A minibinder against a Burkholderiales flavin reductase

Target, a flavin reductase from Burkholderiales (possibly one domain of it): MNSALPTSVLRSALPFSQREFRDALGQFATGVTIITARSAEGHAVGSTVSSFNALSLAPSLVLWSLGLKANSLPVFRHCTHYAIHVLAASQKPLAELFARKGADRFSHTPHHDSEHGVPLLEGCSAVFECRNLRQHEEGDHLLFIGEVDRCEHHTDRAPLLYHSGHMHAHGFVR

Starting minibinder, 67 residues: EVLWFPGMTEEELYEWAEEHDLTVEKLEPEGSDPDNPDPAYILRDSDGEVRIEVHEVDDGGFLFERQ

Structure prediction before any mutation:
């Protein structure tokens, strides 16, 4: 087919740049999460993620996404369970640690294992223990749908906030 | 201070630096110490002073550590 260039090549001219898109997305303030799992070899993995959101109350579903080039992607793609940690404002250093490539995440981070062997981080504002229900590849990310089978929260631990590239350790004031 | 830009590309990094009047020096990996990982880039001002060390993020993008 002489005109059969990939559709993505033909649609590459957008009226906005990637930087403009990132800046616009940055206006949507979120919490900050660390998501953990264990590899088939038993190694703990974890990644700082800002894409977490609610999805459904009945059944209890959440969503999040991970870049297709992430080093932890093979573990998250194939694990049966993972845990999503909504970080407390005091945990900004932990968010930075779990984002940084090549860092030793678990040797100095207090944690224990769930009944499914998933690392559960301590001190968080909320935790969602999830079954890895479904995934969808969309653009440059893998979208995860998690079914929550246990959760907890601690209202005395104000959440860490993320806005426009900044993590704000001084949460909201009542 | 630390800035976190998940998914930022190298092209975006160079654009960001130019907009802030900084020059990019890309570093070669040298077998990082997990307790003190080396930056992947250094951003310098017009006087040559290091203003930002840039670290790669595991699932894409960068962390900027301001001097």
């Amino acid at each position: 087919m002489n005109s059969a260039l990939p559709t993505s090549v033909l649609r590459s001219a957008l009226p906005f740049s990637q930087r403009e898109f990132r800046d616009a997305l940055g206006q949507f303030a979120t919490g900050v999460t660390i998501i953990t799992a264990r590899s088939a070899e038993g190694h703990a993995v974890g990644s700082t993620v800002s894409s977490f959101n609610a999805l459904s109350l009945a059944p209890s579903l959440v969503l999040w996404s991970l870049g297709l080039k992430a080093n932890s992607l093979p573990v998250f793609r194939h694990c049966t369970h993972y845990a999503i940690h909504v970080l407390a404002a005091s945990q900004k250093p932990l968010a930075e640690l779990f984002a940084r490539k090549g860092a030793d995440r678990f040797s100095h981070t207090p944690h224990h294992d769930s009944e499914h062997g998933v690392p559960l981080l301590e001190g968080c504002s909320a935790v969602f223990e999830c079954r890895n229900l479904r995934q969808h590849e969309e653009g440059d990310h893998l979208l995860f749908i998690g079914e929550v089978d246990r959760c907890e929260h601690h209202t005395d631990r104000a959440p860490l906030l993320y806005h426009s590239g900044h993590m704000h350790a001084h949460g909201f004031v009542r | 201070e630390v800035l976190w830009f998940p998914g930022m590309t190298e092209e975006e990094l160079y654009e960001w630096a130019e907009e802030h009047d900084l020059t990019v020096e890309k570093l070669e990996p040298e077998g990082s110490d997990p307790d003190n990982p080396d930056p992947a880039y250094i951003l310098r001002d017009s006087d040559g002073e290091v203003r930002i060390e840039v670290h790669e993020v595991d699932d894409g993008g960068f962390l900027f550590e301001r001097q």

The binder's first strand lay against target T48, V49, S50, Y162 and G165, and its first helix faced the target's R19 and R22. Its fourth and fifth strands and the loop between them met target A99, R100, K101 and N71. Nothing here was measured; every structure and effect is a prediction. Mutations are always in the binder, the residues they touch are the target's, and the parent is the best design up to that point.

The first mutant combined W4Y and E65D. W4 had packed on T48, V49, S50, Y162 and M167, and E65 had formed a salt bridge with R100. Computed binding was essentially unchanged, and the parent stayed. Y4 kept the backbone hydrogen bonds to Y162 and G165, reached A99 and hydrogen-bonded to the T48 backbone, perhaps offsetting its smaller ring. The shorter D65 lost R100.

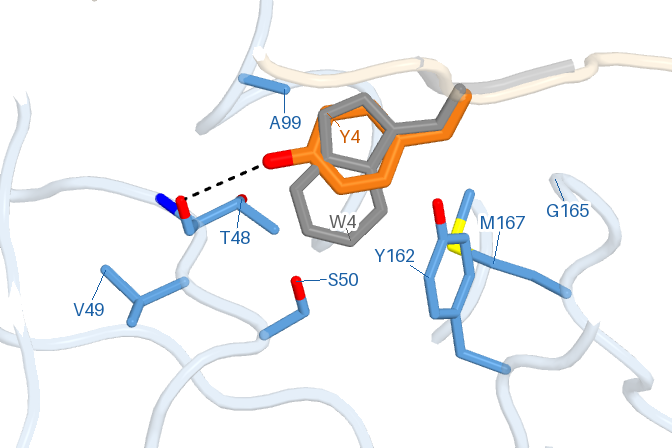
W4Y near target T48, Y162 and G165, with the old side chain gray, the new one orange and target residues blue. Only one of the repeated predictions is pictured each time, with dashes for its possible hydrogen bonds; the text counts only contacts that most of the models share.

Next came D35I, V57M and D58G. D35 had sat near the like-charged D104, V57 had packed on A99, and D58 had packed on and hydrogen-bonded to N71. This mutant was expected to be a weaker binder and was dropped. I35 left the interface, M57 stayed on A99, and G58 made only backbone hydrogen bonds. Glycine may have loosened the loop as well as giving up packing.

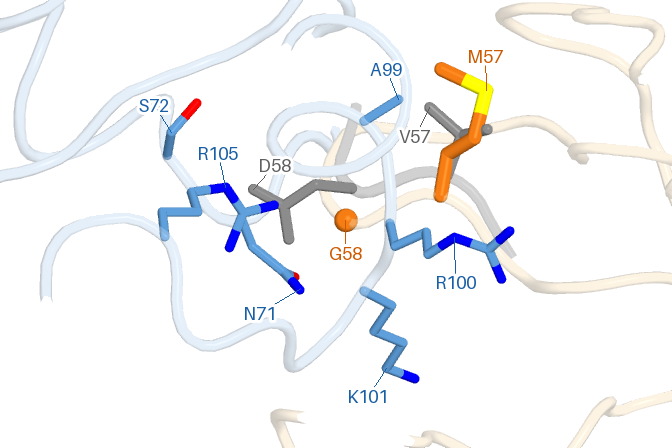
D58G and V57M beside target N71, A99 and R100.

S32N, H55F and V57A changed a loop residue with no steady contact and the residues packed on R100 and A99, respectively. Computed binding went up, making this the parent. F55 still lay on R100, A57 only grazed the target, and binder D58 gained a salt bridge to R105. A phenyl ring suits arginine's flat guanidinium and aliphatic stem, though no single mutation could be credited.

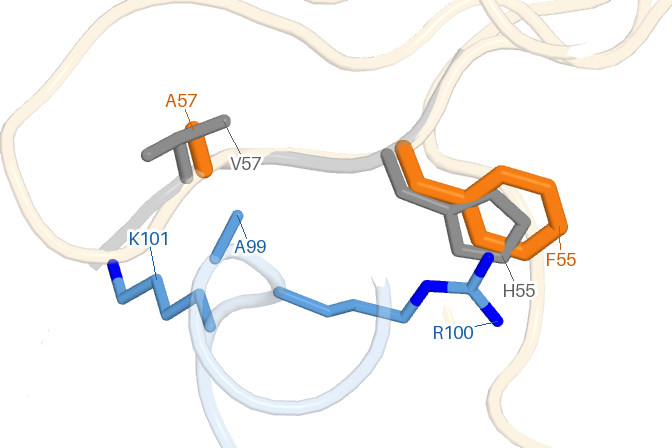
V57A and H55F with target A99, R100 and K101.

In T9S with E56D, the threonine had just brushed Q18, while the glutamate had held K101 by packing, a backbone hydrogen bond and a salt bridge. The pair was predicted to stabilize the complex and was kept. S9 still brushed Q18, and D56 actually lost the salt bridge. Binder E12 and E15 now engaged R19, which may account for the gain, although the link to either mutation is unclear.

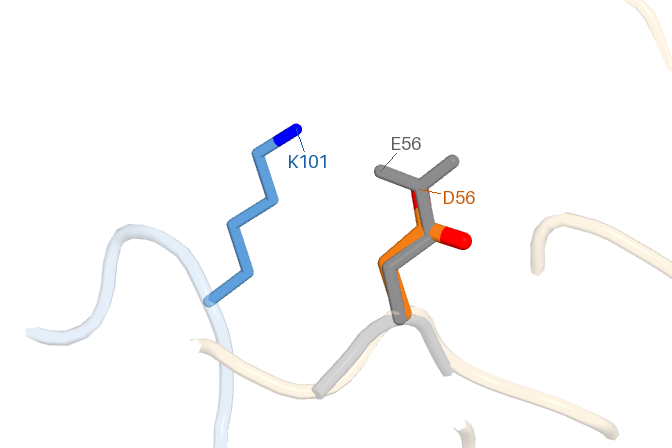
E56D next to target K101.

E18A and I42V, both at positions without steady contacts, came with D58W, which replaced the aspartate paired with R105. The result was a better predicted binder and became the parent. W58 packed on V45, S47, N71, S72, K101 and R105, keeping the backbone bond to A99, and binder D59 settled against S47, L66 and A70. Filling this recess with an indole probably outweighed the lost salt bridge, though D58W was never tried alone.

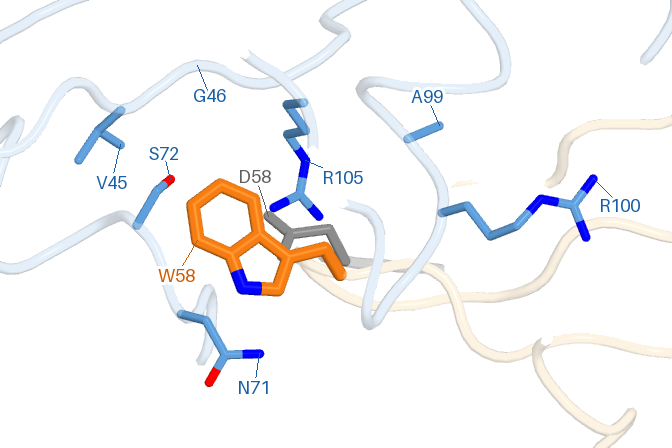
D58W among target V45, N71, S72 and R105.

P37S and E65K both concerned R100, which the proline grazed and the glutamate bridged. Predicted binding hardly moved, so the parent was retained. S37 remained marginal and K65 made no steady contact. As with E65D, the salt bridge seemed dispensable.

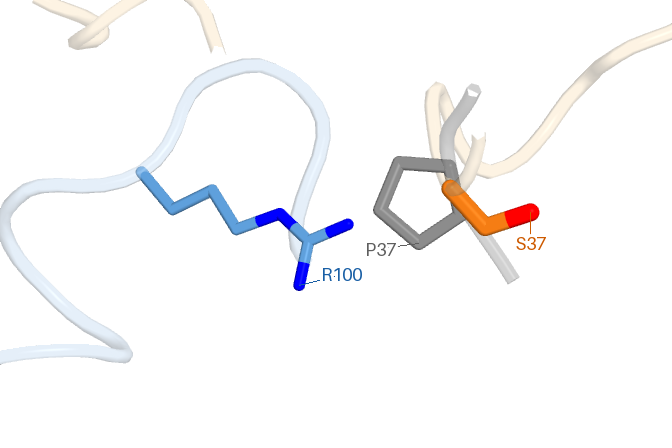
P37S near target R100.

F5Y, E19S and L63A were made together. F5 had packed on G165, binder E19 had bridged target R19 while lying near D23, and L63 had packed on A99 and R100. Computed binding fell sharply, and the mutant was discarded. Y5 stayed on G165, S19 offered R19 a hydrogen bond, and A63 scarcely reached R100. Lost nonpolar packing and weaker charge pairing were both plausible causes.

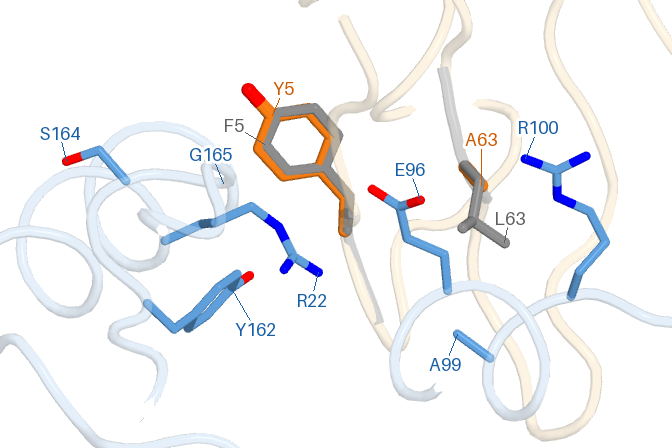
F5Y and L63A with target G165, A99 and R100.

M8Y and P34L replaced a methionine packed on R22 and a proline skimming G102 and D104. They were expected to hurt badly and were not kept. Y8 still packed on R22 and L34 stayed peripheral, but binder E12 lost R19. The rigid ring may have crowded the neighboring helix out of position.

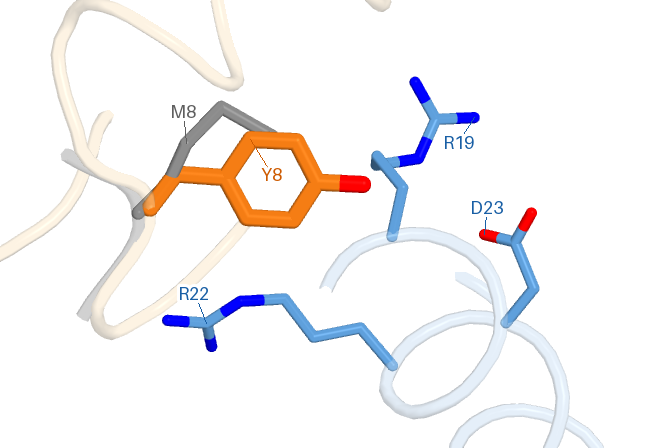
M8Y beside target R19, R22 and D23.

Another mutant carried E12K, A57Q and R66S. E12 had formed salt bridges with R19 and R22, A57 had grazed A99 through K101, and R66 had no steady partner. It was a far poorer predicted binder and was dropped. No reliable binding arrangement emerged, so its contacts are unknown, but a lysine facing these arginines would probably be repelled.

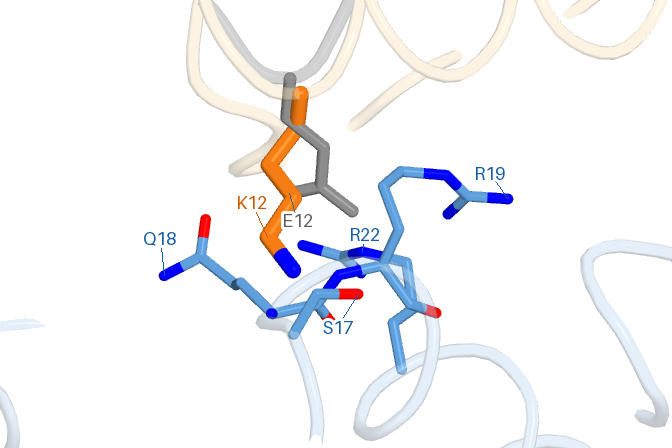
E12K laid onto the parent's pose, near target R19 and R22.

W16E and W58T replaced the tryptophans on R19 and in the recess by N71. They were predicted to destabilize the complex severely, and the parent stood. E16 bridged R19, while binder E12 lost that bridge. T58 kept the backbone bonds and touched K101 and R105, but no longer packed on V45, S47, N71 or S72. Emptying the recess probably accounted for much of the loss.

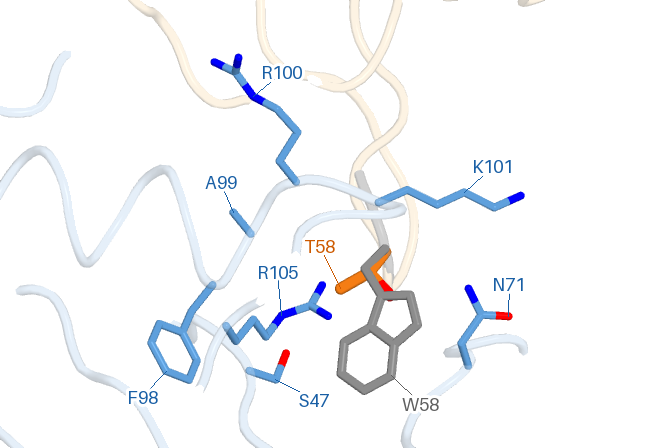
W58T with target S47, N71, K101 and R105.

M8I and W16Q altered the residues packed on R22 and R19, respectively. Computed binding went down, and neither was carried forward. Both replacements still touched their arginines, but binder P6 lost its backbone bond to R22 and E15 came off R19. A branched isoleucine and a smaller, polar glutamine may have fitted this patch less closely.

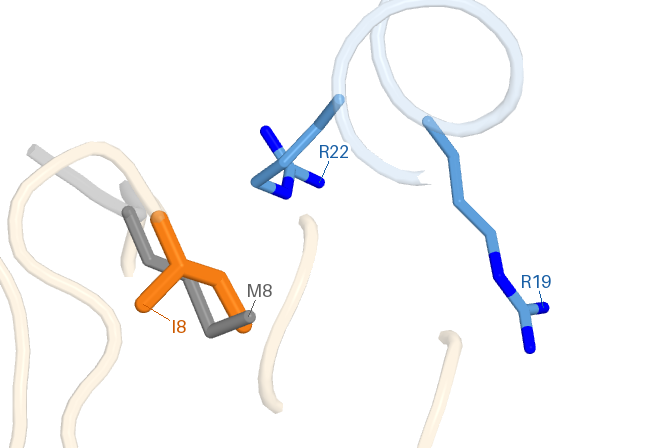
M8I next to target R19 and R22.

M8F, E12Y and E15P changed residues that had packed on R22, bridged R19 and R22, and packed on R19, respectively. This was expected to be a much weaker binder and was set aside. The model could not place it on the target with confidence. Removing acids opposite the arginines probably hurt, and proline could have disrupted the helix.

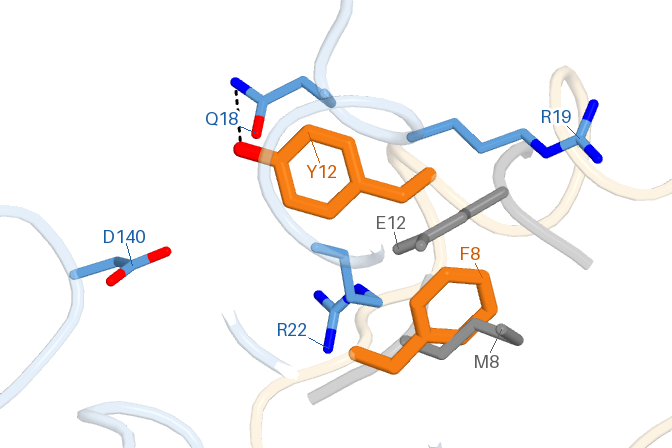
E12Y and M8F near target Q18, R19 and R22.

W4Y was then paired with R66H. In this parent, W4 packed on T48, V49, S50, A99 and Y162, while R66 had no steady contact. The pair gave a poorer predicted binder and was dropped. Y4 kept its backbone bonds but packed only on A99, without the T48 hydrogen bond seen earlier, and H66 stayed out of contact. Tyrosine thus seemed a substitute that depended on context, although R66H may have contributed.

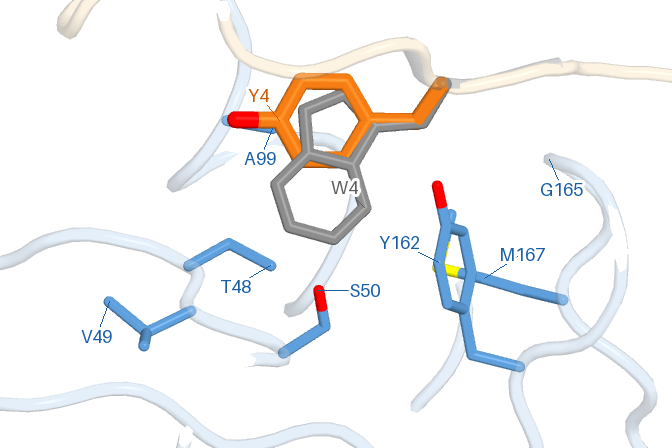
W4Y with target T48, S50, A99 and Y162.

W4I, F55D and L63H replaced that same tryptophan, the phenylalanine on R100 and the leucine on A99 and R100. Computed binding dropped steeply, leaving the parent in place. No dependable complex was obtained. Shrinking or polarizing so much nonpolar surface probably cost more than an aspartate near R100 could repay.

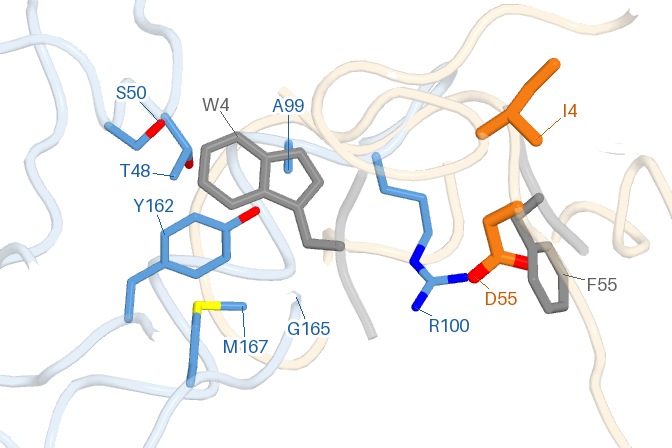
W4I and F55D laid onto the parent's pose, near target T48, Y162 and R100.

L3K, W16S and R66K changed the leucine on G165 and H166, the tryptophan on R19 and an arginine without steady contacts. They were expected to hurt and were not kept. K3 retained the packing and added a hydrogen bond to H166, while S16 and K66 made no steady contact. Binder E12 and E15 also lost R19, suggesting that W16 had helped seat that arginine.

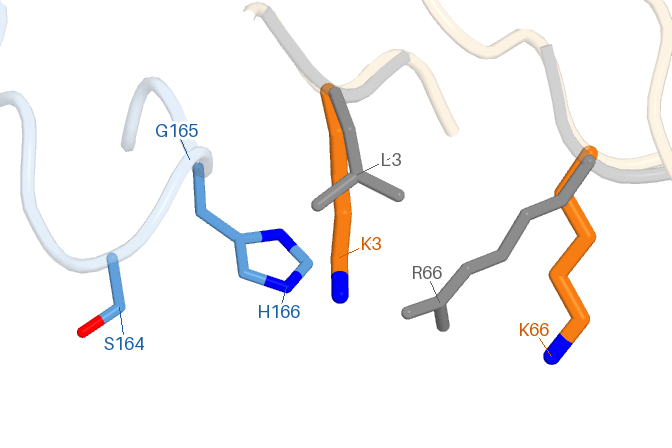
L3K and R66K, with target S164, G165 and H166.

The best design was the fifth mutant, which carried T9S, E18A, S32N, I42V, H55F, E56D, V57A and D58W. It was a far better predicted binder than the start, with a confidently modelled interface.

Its sequence: EVLWFPGMSEEELYEWAAEHDLTVEKLEPEGNDPDNPDPAYVLRDSDGEVRIEVFDAWDGGFLFERQ

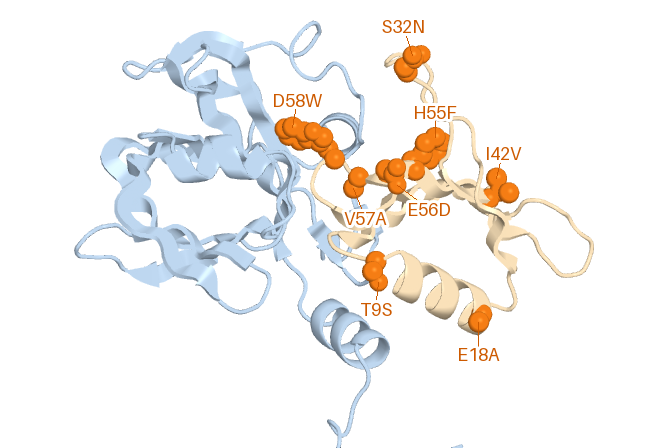
The final complex, with the target pale blue, the binder pale orange and side chains that differ from the start as orange spheres.

With the caution that mutations always came in groups, the predictions favor large aromatics at binder positions 4 and 58, with one tryptophan against target T48 through S50 and Y162, and the other between V45, N71 and R105. Backbone hydrogen bonds to Y162, G165, A99 and K101 accompany them. Target R100 appears to prefer nonpolar cover from F55 and L63, while salt bridges from positions 56 and 65 look optional. Target R19 and R22 favor acids at 12 and 19, supported by M8, E15 and W16. The predictions argue against a positive charge at 12, proline in that helix, aromatic or branched residues at 8, and small or polar replacements for the tryptophans or L63.